# Nanobody variants against a putative Se/S carrier protein-like domain

The target is a putative Se/S carrier protein-like domain-containing protein from Oscillospiraceae, possibly just one domain of it.

Target sequence: MMYYLLSFSSTHDGIATKMHLRNKFDFTILPTPREIHASCGISIRIHGEDIDSIIALLASLKLNSDRVQIYRIITENEKNVYEPIQKAPT

Starting nanobody, numbered sequentially rather than by an antibody scheme: QVQLQESGGGLVQAGGSLRLSCAASGRTDNLVAMGWFRQAPGKEREFVTAIYTLGGYTNYADSVKGRFTISRDNAKNTAYLQMNSLKPEDTAVYYCAGRDASSAGRSGAFDYWGQGTQVTVSS

This is the structural model for those sequences.
């Protein structure tokens, strides 16, 4: 099963996102991995089959790419690698 | 409340290229995704690709990955589909589709549909 990680620039956005995911999607709250340079210390892991729907939800909340970042989680042996899935703003 | 108009369809030889456009008009401020579906004669309509307003995330059907590229001009509310290395099996009516913020969080829902544009790839 493939997973994605959401990271946030503020705790407020992380909590608001959690509230909107509740009762609609399965998710896990995790400490933000050290490899990710984010301001918020919590992250949300979601199932890969939900990625398109959750991206649409985040967009409907007006969260731009400065406020939420999305990573594909790639597990190699005992380590996770986090690959960004969205373009940096120009 | 959103109208979608496709253009750019036509006849092209196998191995050729074609670029489709989809202009969105009306109440587009809550349009969170634009994309394309296609339907060949006698077959079910199938997903081709979509682009989302959040960070330009894109999704492609496996059958078109590496050959098709979606992009969007947000100022013009227009999405583009560059189709390269076209094959006869790409022959279909291509429908532009749009996803409204009000349907966000529902699986796979697209709310707005264009009339379709024919793409024919000859061998």
């Amino acid at each position: 099963m493939m997973y994605y990680l959401l990271s946030f620039s503020s705790t407020h956005d992380g909590i608001a996102t959690k509230m909107h995911l509740r009762n609609k999607f399965d998710f896990t709250i995790l400490p933000t991995p050290r490899e990710i340079h984010a301001s918020c210390g919590i992250s949300i892991r979601i199932h890969g089959e939900d990625i398109d729907s959750i991206i649409a939800l985040l967009a409907s909340l007006k969260l731009n790419s400065d406020r939420v970042q999305i990573y594909r989680i790639i597990t190699e042996n005992e380590k996770n690698v986090y690959e960004p899935i969205q373009k940096a703003p120009t | 409340q959103v109208q979608l108009q496709e253009s750019g369809g036509g006849l092209v030889q196998a191995g050729g290229s074609l670029r489709l456009s989809c202009a969105a008009s009306g109440r587009t401020d809550n349009l969170v995704a634009m994309g394309w579906f296609r339907q060949a004669p006698g077959k079910e309509r199938e997903f081709v690709t979509a682009i989302y307003t959040l960070g330009g995330y894109t999704n492609y059907a496996d059958s078109v990955k590496g050959r098709f590229t979606i992009s969007r001009d947000n100022a013009k509310n227009t999405a583009y589909l560059q189709m390269n290395s076209l094959k006869p099996e790409d022959t279909a009516v291509y429908y532009c589709a749009g996803r409204d913020a009000s349907s966000a969080g529902r699986s796979g829902a697209f709310d707005y549909w264009g009339q379709g544009t024919q793409v024919t790839v000859s061998s």

All structures and binding effects here are model predictions, and experiments might show otherwise.

## Variant 1

Y52E/L54H/Y57N is expected to hurt greatly relative to the starting design, the first incumbent. The incumbent's CDR2 residues Tyr52, Leu54 and Tyr57 all lie against the target's helical Ile55, and Tyr57 hydrogen-bonds to target Asp52. The variant cannot be placed reliably. It probably trades away hydrophobic cover while putting a negative charge beside that aspartate.

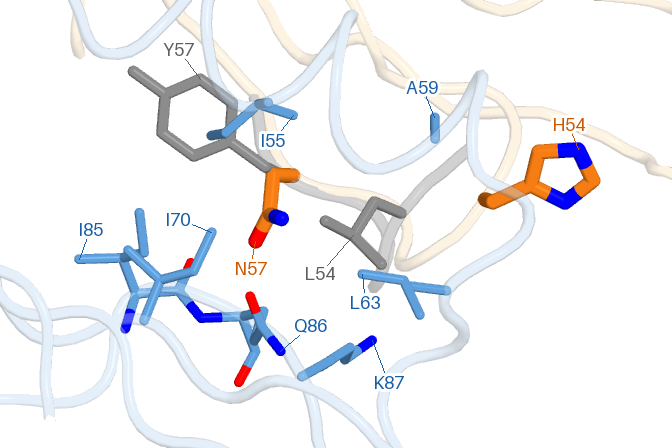
L54H/Y57N overlaid on the incumbent's pose near target Ile55, Ile70 and Ile85, with old side chains gray, new ones orange and target residues blue. The close-ups each come from a single predicted structure, whose polar contacts are dashed; some don't hold up in repeat predictions, and the text doesn't count them.

## Variant 2

L54F/A104N/G108S is expected to make little difference, so the incumbent stays. The binder's Phe54 keeps leucine's contacts with target Ile55, Leu58 and Val68, exchanging Asn64 for Ala59, Leu63 and Ser65. This largely nonpolar patch seems to accommodate a ring. In CDR3, Asn104 gives up alanine's contact with target Ala56, and Ser108 finds no lasting partner, so gains and losses may cancel.

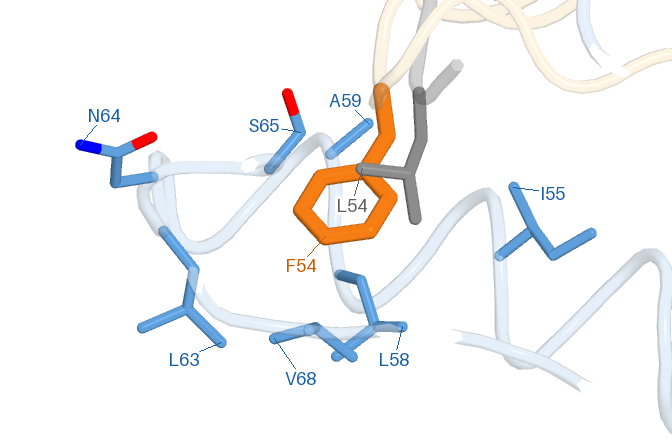
L54F among target Ile55, Leu58, Ala59, Leu63 and Val68.

## Variant 3

L54V/G55M/R106N is expected to hurt, and its binding position is uncertain. Valine may be too short to span target Ile55, Leu58 and Val68 as the binder's Leu54 does. The binder's Gly55 and Arg106 only graze the target, though their replacements could still affect loop shape.

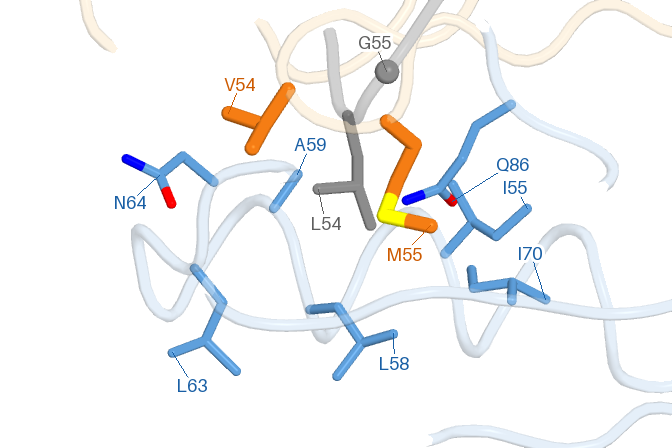
L54V/G55M overlaid on the incumbent's pose near target Ile55, Leu58, Leu63 and Ile70.

## Variant 4

With D29S/V32I/Y52K, the change is expected to hurt badly, and no dependable pose emerges. In the incumbent's CDR1, Asp29 brushes target Lys62, and Val32 rests on helical Ala56 and Ala59. Isoleucine may crowd that close fit. Lysine at binder position 52 could complement target Asp52, but offers no ring to cover neighboring Ile55.

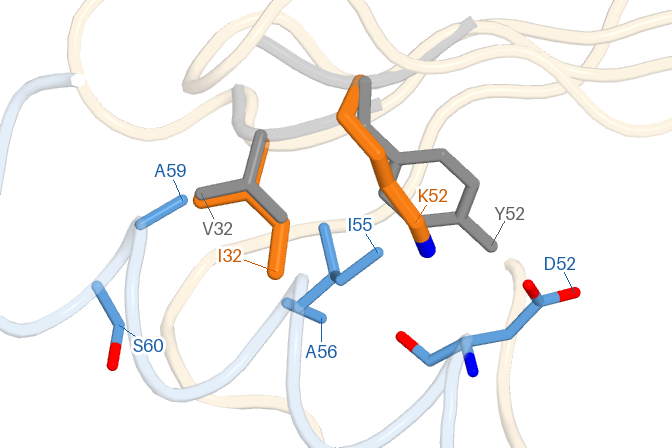
Y52K/V32I superimposed on the incumbent's pose beside target Asp52, Ile55, Ala56 and Ala59.

## Variant 5

G55L/A104P/G105R is expected to hurt substantially. The incumbent's Ala104 touches target Ala56, while its Gly105 sits close to target Phe25, Ser53 and Leu57. Proline restricts the backbone and arginine adds bulk, so CDR3 may no longer lie against the helix. Without a credible pose, the contribution of the binder's Leu55 is unknown.

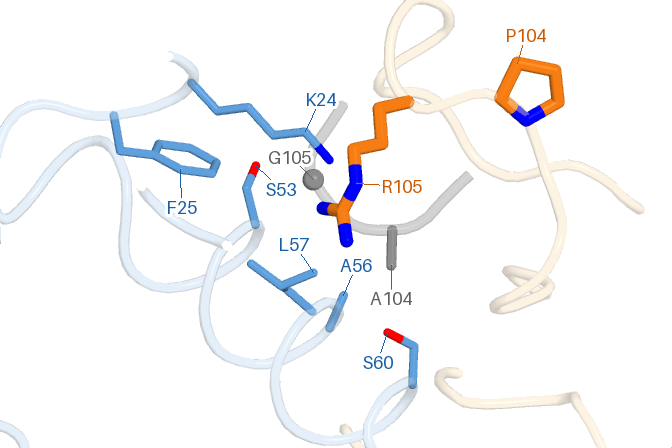
G105R/A104P overlaid on the incumbent's pose near target Phe25, Ser53, Ala56 and Leu57.

## Variant 6

N59H/A101L/G108K is also expected to hurt heavily, leaving the complex poorly defined. The incumbent's Asn59 hydrogen-bonds to target Asp52, and its Ala101 meets target Ser60. Histidine may miss the bond's geometry, and leucine may need more room than the helix allows. Binder Gly108 has no stable contact to lose.

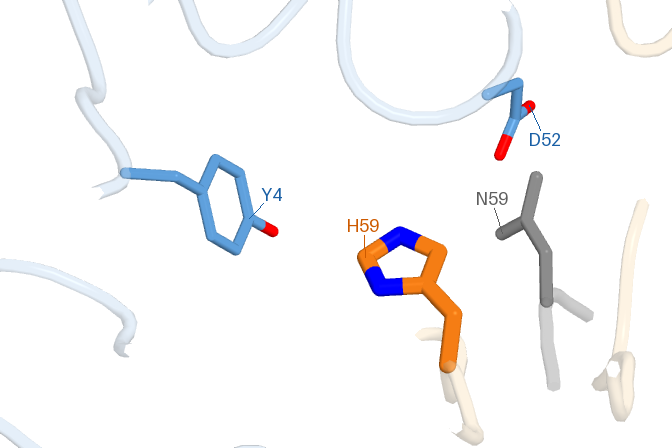
N59H with target Tyr4 and Asp52.

## Variant 7

V32F/G55L/R106Y is expected to hurt severely and yields no trustworthy placement. Of the binder residues replaced, only Val32 makes firm contact, with target Ala56 and Ala59. A phenyl ring there could push CDR1 off the helix, although all three side chains are new and none is tested alone.

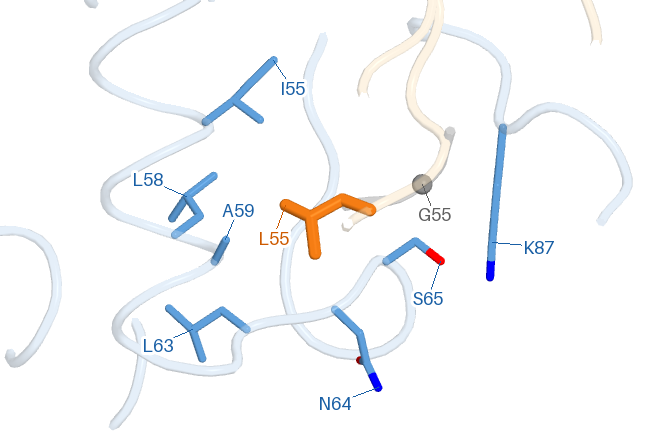
G55L near target Ile55, Leu58, Ala59 and Ser65.

## Variant 8

For N59G/R99T/G105K, the combination is expected to hurt sharply. Glycine removes the binder amide that bonds to target Asp52, and threonine shortens the binder's Arg99, which reaches target Ala56. Lysine adds a long side chain near target Phe25 and Ser53. Any of these could explain why the variant lacks a settled pose.

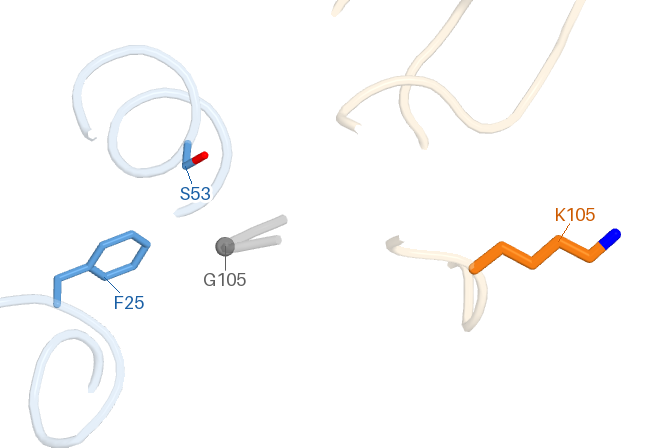
G105K overlaid on the incumbent's pose beside target Phe25 and Ser53.

## Variant 9

L54V/N59H/A104V is expected to hurt considerably, with no reliable model of the complex. It alters the binder's hydrophobic contact with target Leu58 and Val68, its bond to Asp52 and its close approach to Ala56. L54V and N59H each recur from an unfavorable variant, which casts suspicion on both without proving either responsible.

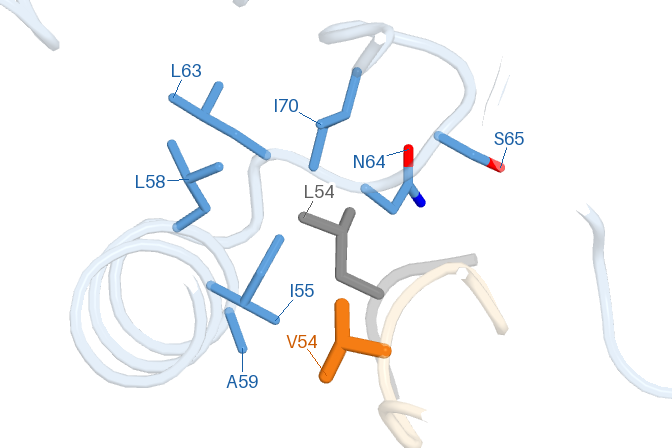
L54V among target Ile55, Leu58, Leu63 and Ile70.

## Variant 10

V32P/L54Y/G108Q is expected to hurt greatly, and the binder's position is unresolved. Proline may reshape CDR1 where the binder's Val32 meets the target helix. Phenylalanine was tolerated at binder position 54 in variant 2, so ring size alone is an unlikely explanation, though tyrosine's hydroxyl may suit target Leu58 and Val68 poorly.

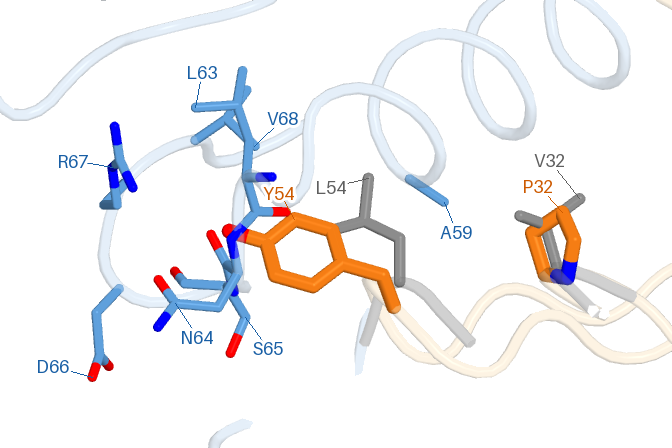
L54Y/V32P superimposed on the incumbent's pose near target Ala59, Leu63, Ser65 and Val68.

## Variant 11

G55L/G56N/S107R is expected to help, and the variant becomes the incumbent. The binder's Leu55 reaches target Ser65 and the strand residue Ile70, where glycine offered no side chain. Binder Asn56 only skims target Ala88. In CDR3, Arg107 replaces a barely engaged serine, lying against target Phe25 and forming a salt bridge with Asp50.

Arginine suits this spot because its long side chain can contact a ring while its tip pairs with a carboxylate. Both loops gain, so credit cannot be divided. G55L also appeared in variants 5 and 7, suggesting that their other changes were the problem, or that leucine needs these partners.

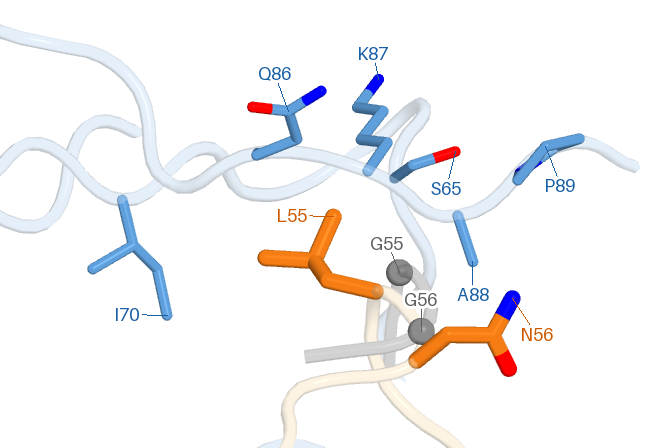
G55L/G56N beside target Ser65, Ile70, Gln86, Lys87 and Ala88.

## Variant 12

Against the new incumbent, L54R/L55K/R99I is expected to hurt badly and gives no convincing pose. The binder's two leucines cover target Ile55, Leu58, Val68 and Ile70, and charged replacements would probably be costly to bury there. Binder Arg99, which contacts target Ala56, is lost too.

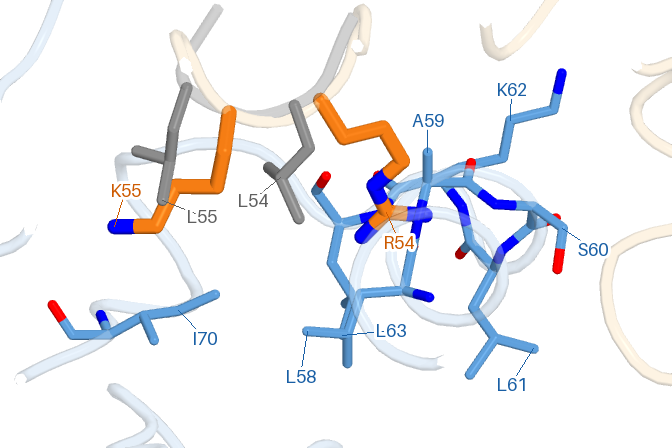
L55K/L54R overlaid on the incumbent's pose near target Leu58, Lys62, Leu63 and Ile70.

## Variant 13

D29S/Y52F/Y57F is expected to hurt. The binder's Ser29 and Phe52 retain their predecessors' contacts. Its Phe57 still meets target Ile55 and reaches Ile85, but loses Ile51 and, lacking a hydroxyl, the hydrogen bond to Asp52. That bond is a plausible source of the cost. Binder Leu54 also slides from target Ile55, Leu58 and Val68 toward Ala59, Lys62 and Leu63.

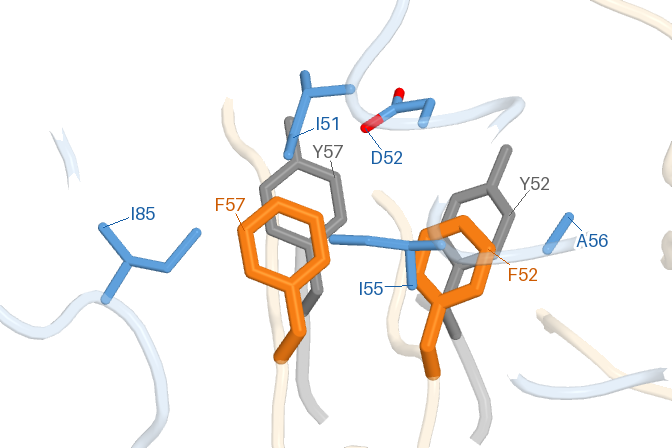
Y57F/Y52F beside target Ile51, Asp52, Ile55 and Ile85.

## Variant 14

N56G/Y57V/G108R is expected to hurt substantially. The binder's Val57 touches target Ile55 and Ile85 but cannot replace tyrosine's bond to Asp52 or its contact with Ile51. Binder Gly56 gains a backbone hydrogen bond with target Ala88, apparently too little to compensate, while Arg108 merely brushes target Ser53. The results again suggest that the binder's Tyr57 hydroxyl matters.

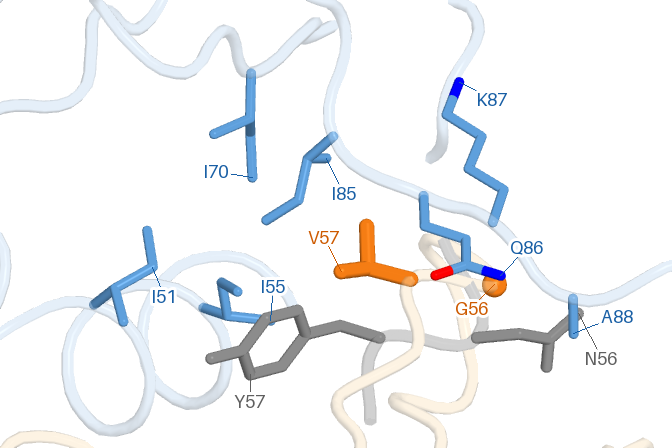
Y57V/N56G near target Ile51, Ile55, Ile85 and Ala88.

## Variant 15

A33G/I51G/R106K is expected to help, and this variant takes over as the incumbent. Neither binder position 33 nor 51 holds a target contact before or after. The binder's Lys106 makes a backbone hydrogen bond to target Ser53, which arginine only grazed.

CDR2 also rearranges. Binder Leu54 leaves target Ile55 for Lys62 and Leu63 and pairs its backbone with Ser65. Binder Leu55 now covers target Ile55, Leu58 and Ala59 and makes a backbone bond to Gln86. Binder Asn56 bonds to target Ser65 and, backbone to backbone, Lys87. The new glycines may give the loops room to settle, but their effect is not isolated.

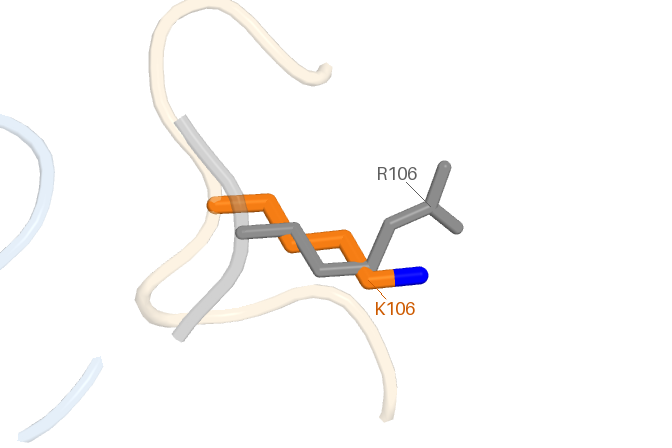
R106K, with no target residue close enough to be drawn.

## Variant 16

L55G/N56G/R107S is expected to hurt severely. It undoes variant 11 while keeping the changes from variant 15, and the pose becomes uncertain. The binder loses the leucine over target Ile55 and Leu58, the amide that bonds to Ser65, and the arginine that engages Phe25 and Asp50. Variant 15's advantage therefore seems to depend on this group.

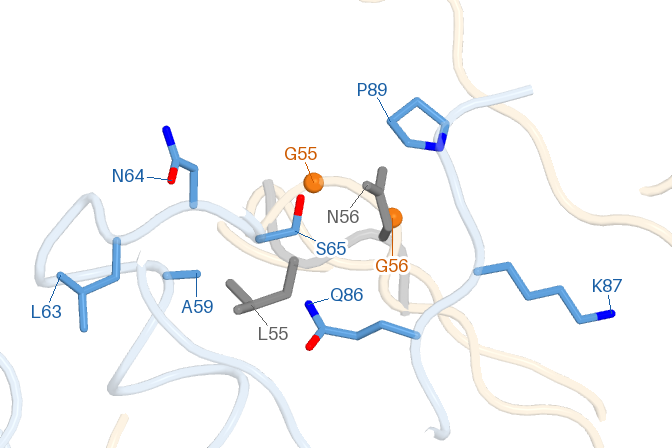
L55G/N56G near target Ala59, Ser65, Gln86 and Lys87.

## Variant 17

V32I/L54T/R107K is expected to hurt heavily. The binder's Lys107 preserves the contacts with target Phe25 and Asp50, pointing toward the other changes. Binder Ile32 loses valine's hold on target Ala59. Binder Thr54 bonds to that alanine's backbone but gives up leucine's contacts along target Lys62 to Ser65. Binder Tyr52 gains a bond to target Asp52, yet bonds from binder Leu55, Asn56 and Tyr57 disappear, suggesting that CDR2 is displaced.

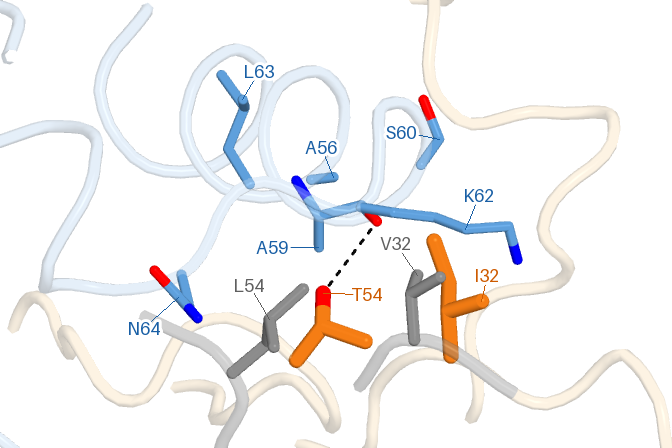
L54T/V32I beside target Ala56, Ala59, Lys62 and Leu63.

## Variant 18

With L54F/N56L/K106R, the change is expected to hurt greatly. The binder's Phe54 occupies target Ile55, Leu58 and Ala59, all of which binder Leu55 loses. The ring tolerated beside glycine in variant 2 may now compete with its neighbor. Binder Leu56 loses asparagine's bonds to target Ser65 and Lys87, and Arg106 loses the bond to target Ser53.

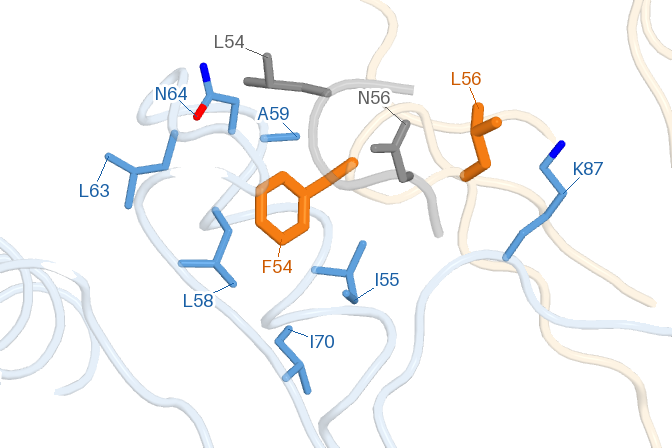
L54F/N56L near target Ile55, Leu58, Ala59 and Lys87.

## Variant 19

Y52E/N56L/Y57H is expected to hurt sharply, and no reliable pose is found. Glutamate replaces the binder ring over target Ile55 and Ala56 and may repel Asp52. Leucine has no amide to offer target Ser65, and histidine probably cannot match the binder's Tyr57 in reaching both target Asp52 and Ile85.

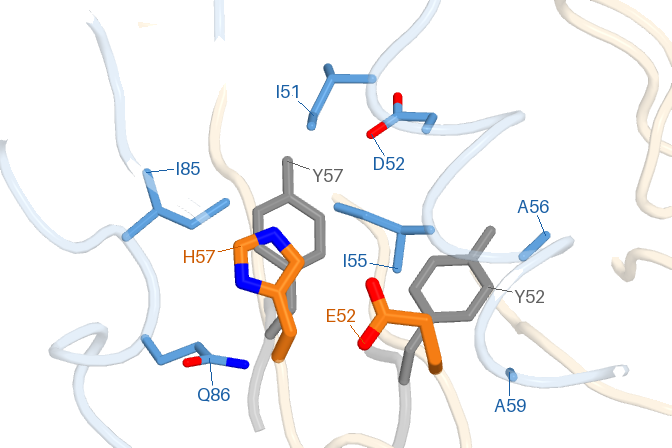
Y57H/Y52E overlaid on the incumbent's pose near target Asp52, Ile55, Ala56 and Ile85.

## What the predictions favor

The best design is variant 15, carrying A33G/I51G/G55L/G56N/R106K/S107R. It is predicted to bind far better than the start, with moderate confidence in its interface.

Final sequence: QVQLQESGGGLVQAGGSLRLSCAASGRTDNLVGMGWFRQAPGKEREFVTAGYTLLNYTNYADSVKGRFTISRDNAKNTAYLQMNSLKPEDTAVYYCAGRDASSAGKRGAFDYWGQGTQVTVSS

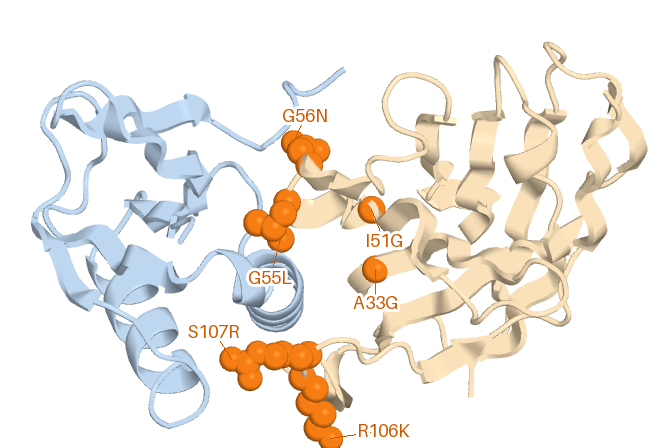
The final complex, with the target pale blue, the binder pale orange and side chains that differ from the start shown as orange spheres.

The predictions favor hydrophobic cover of the target helix, with polar contacts around it. Binder Leu55 covers target Ile55, Leu58 and Ala59, while binder Leu54 fits the following loop. Binder Tyr52 adds a ring against the helix, and Tyr57 combines ring contact with a hydroxyl for target Asp52, which binder Asn59 also bonds. The amide of binder Asn56 suits target Ser65, and a long positive side chain at binder position 107 suits target Phe25 and Asp50.

Compact residues appear preferable at binder positions 32, 101, 104 and 105, close to the helix. The final design also keeps Arg99 against target Ala56, Lys106 at target Ser53, and glycines at binder positions 33 and 51. The predictions disfavor charges over the hydrophobic patch, an acid near target Asp52, loss of the binder's Tyr57 hydroxyl, and a ring at binder position 54 alongside Leu55. Because every variant combines changes, these position-specific preferences remain inferences.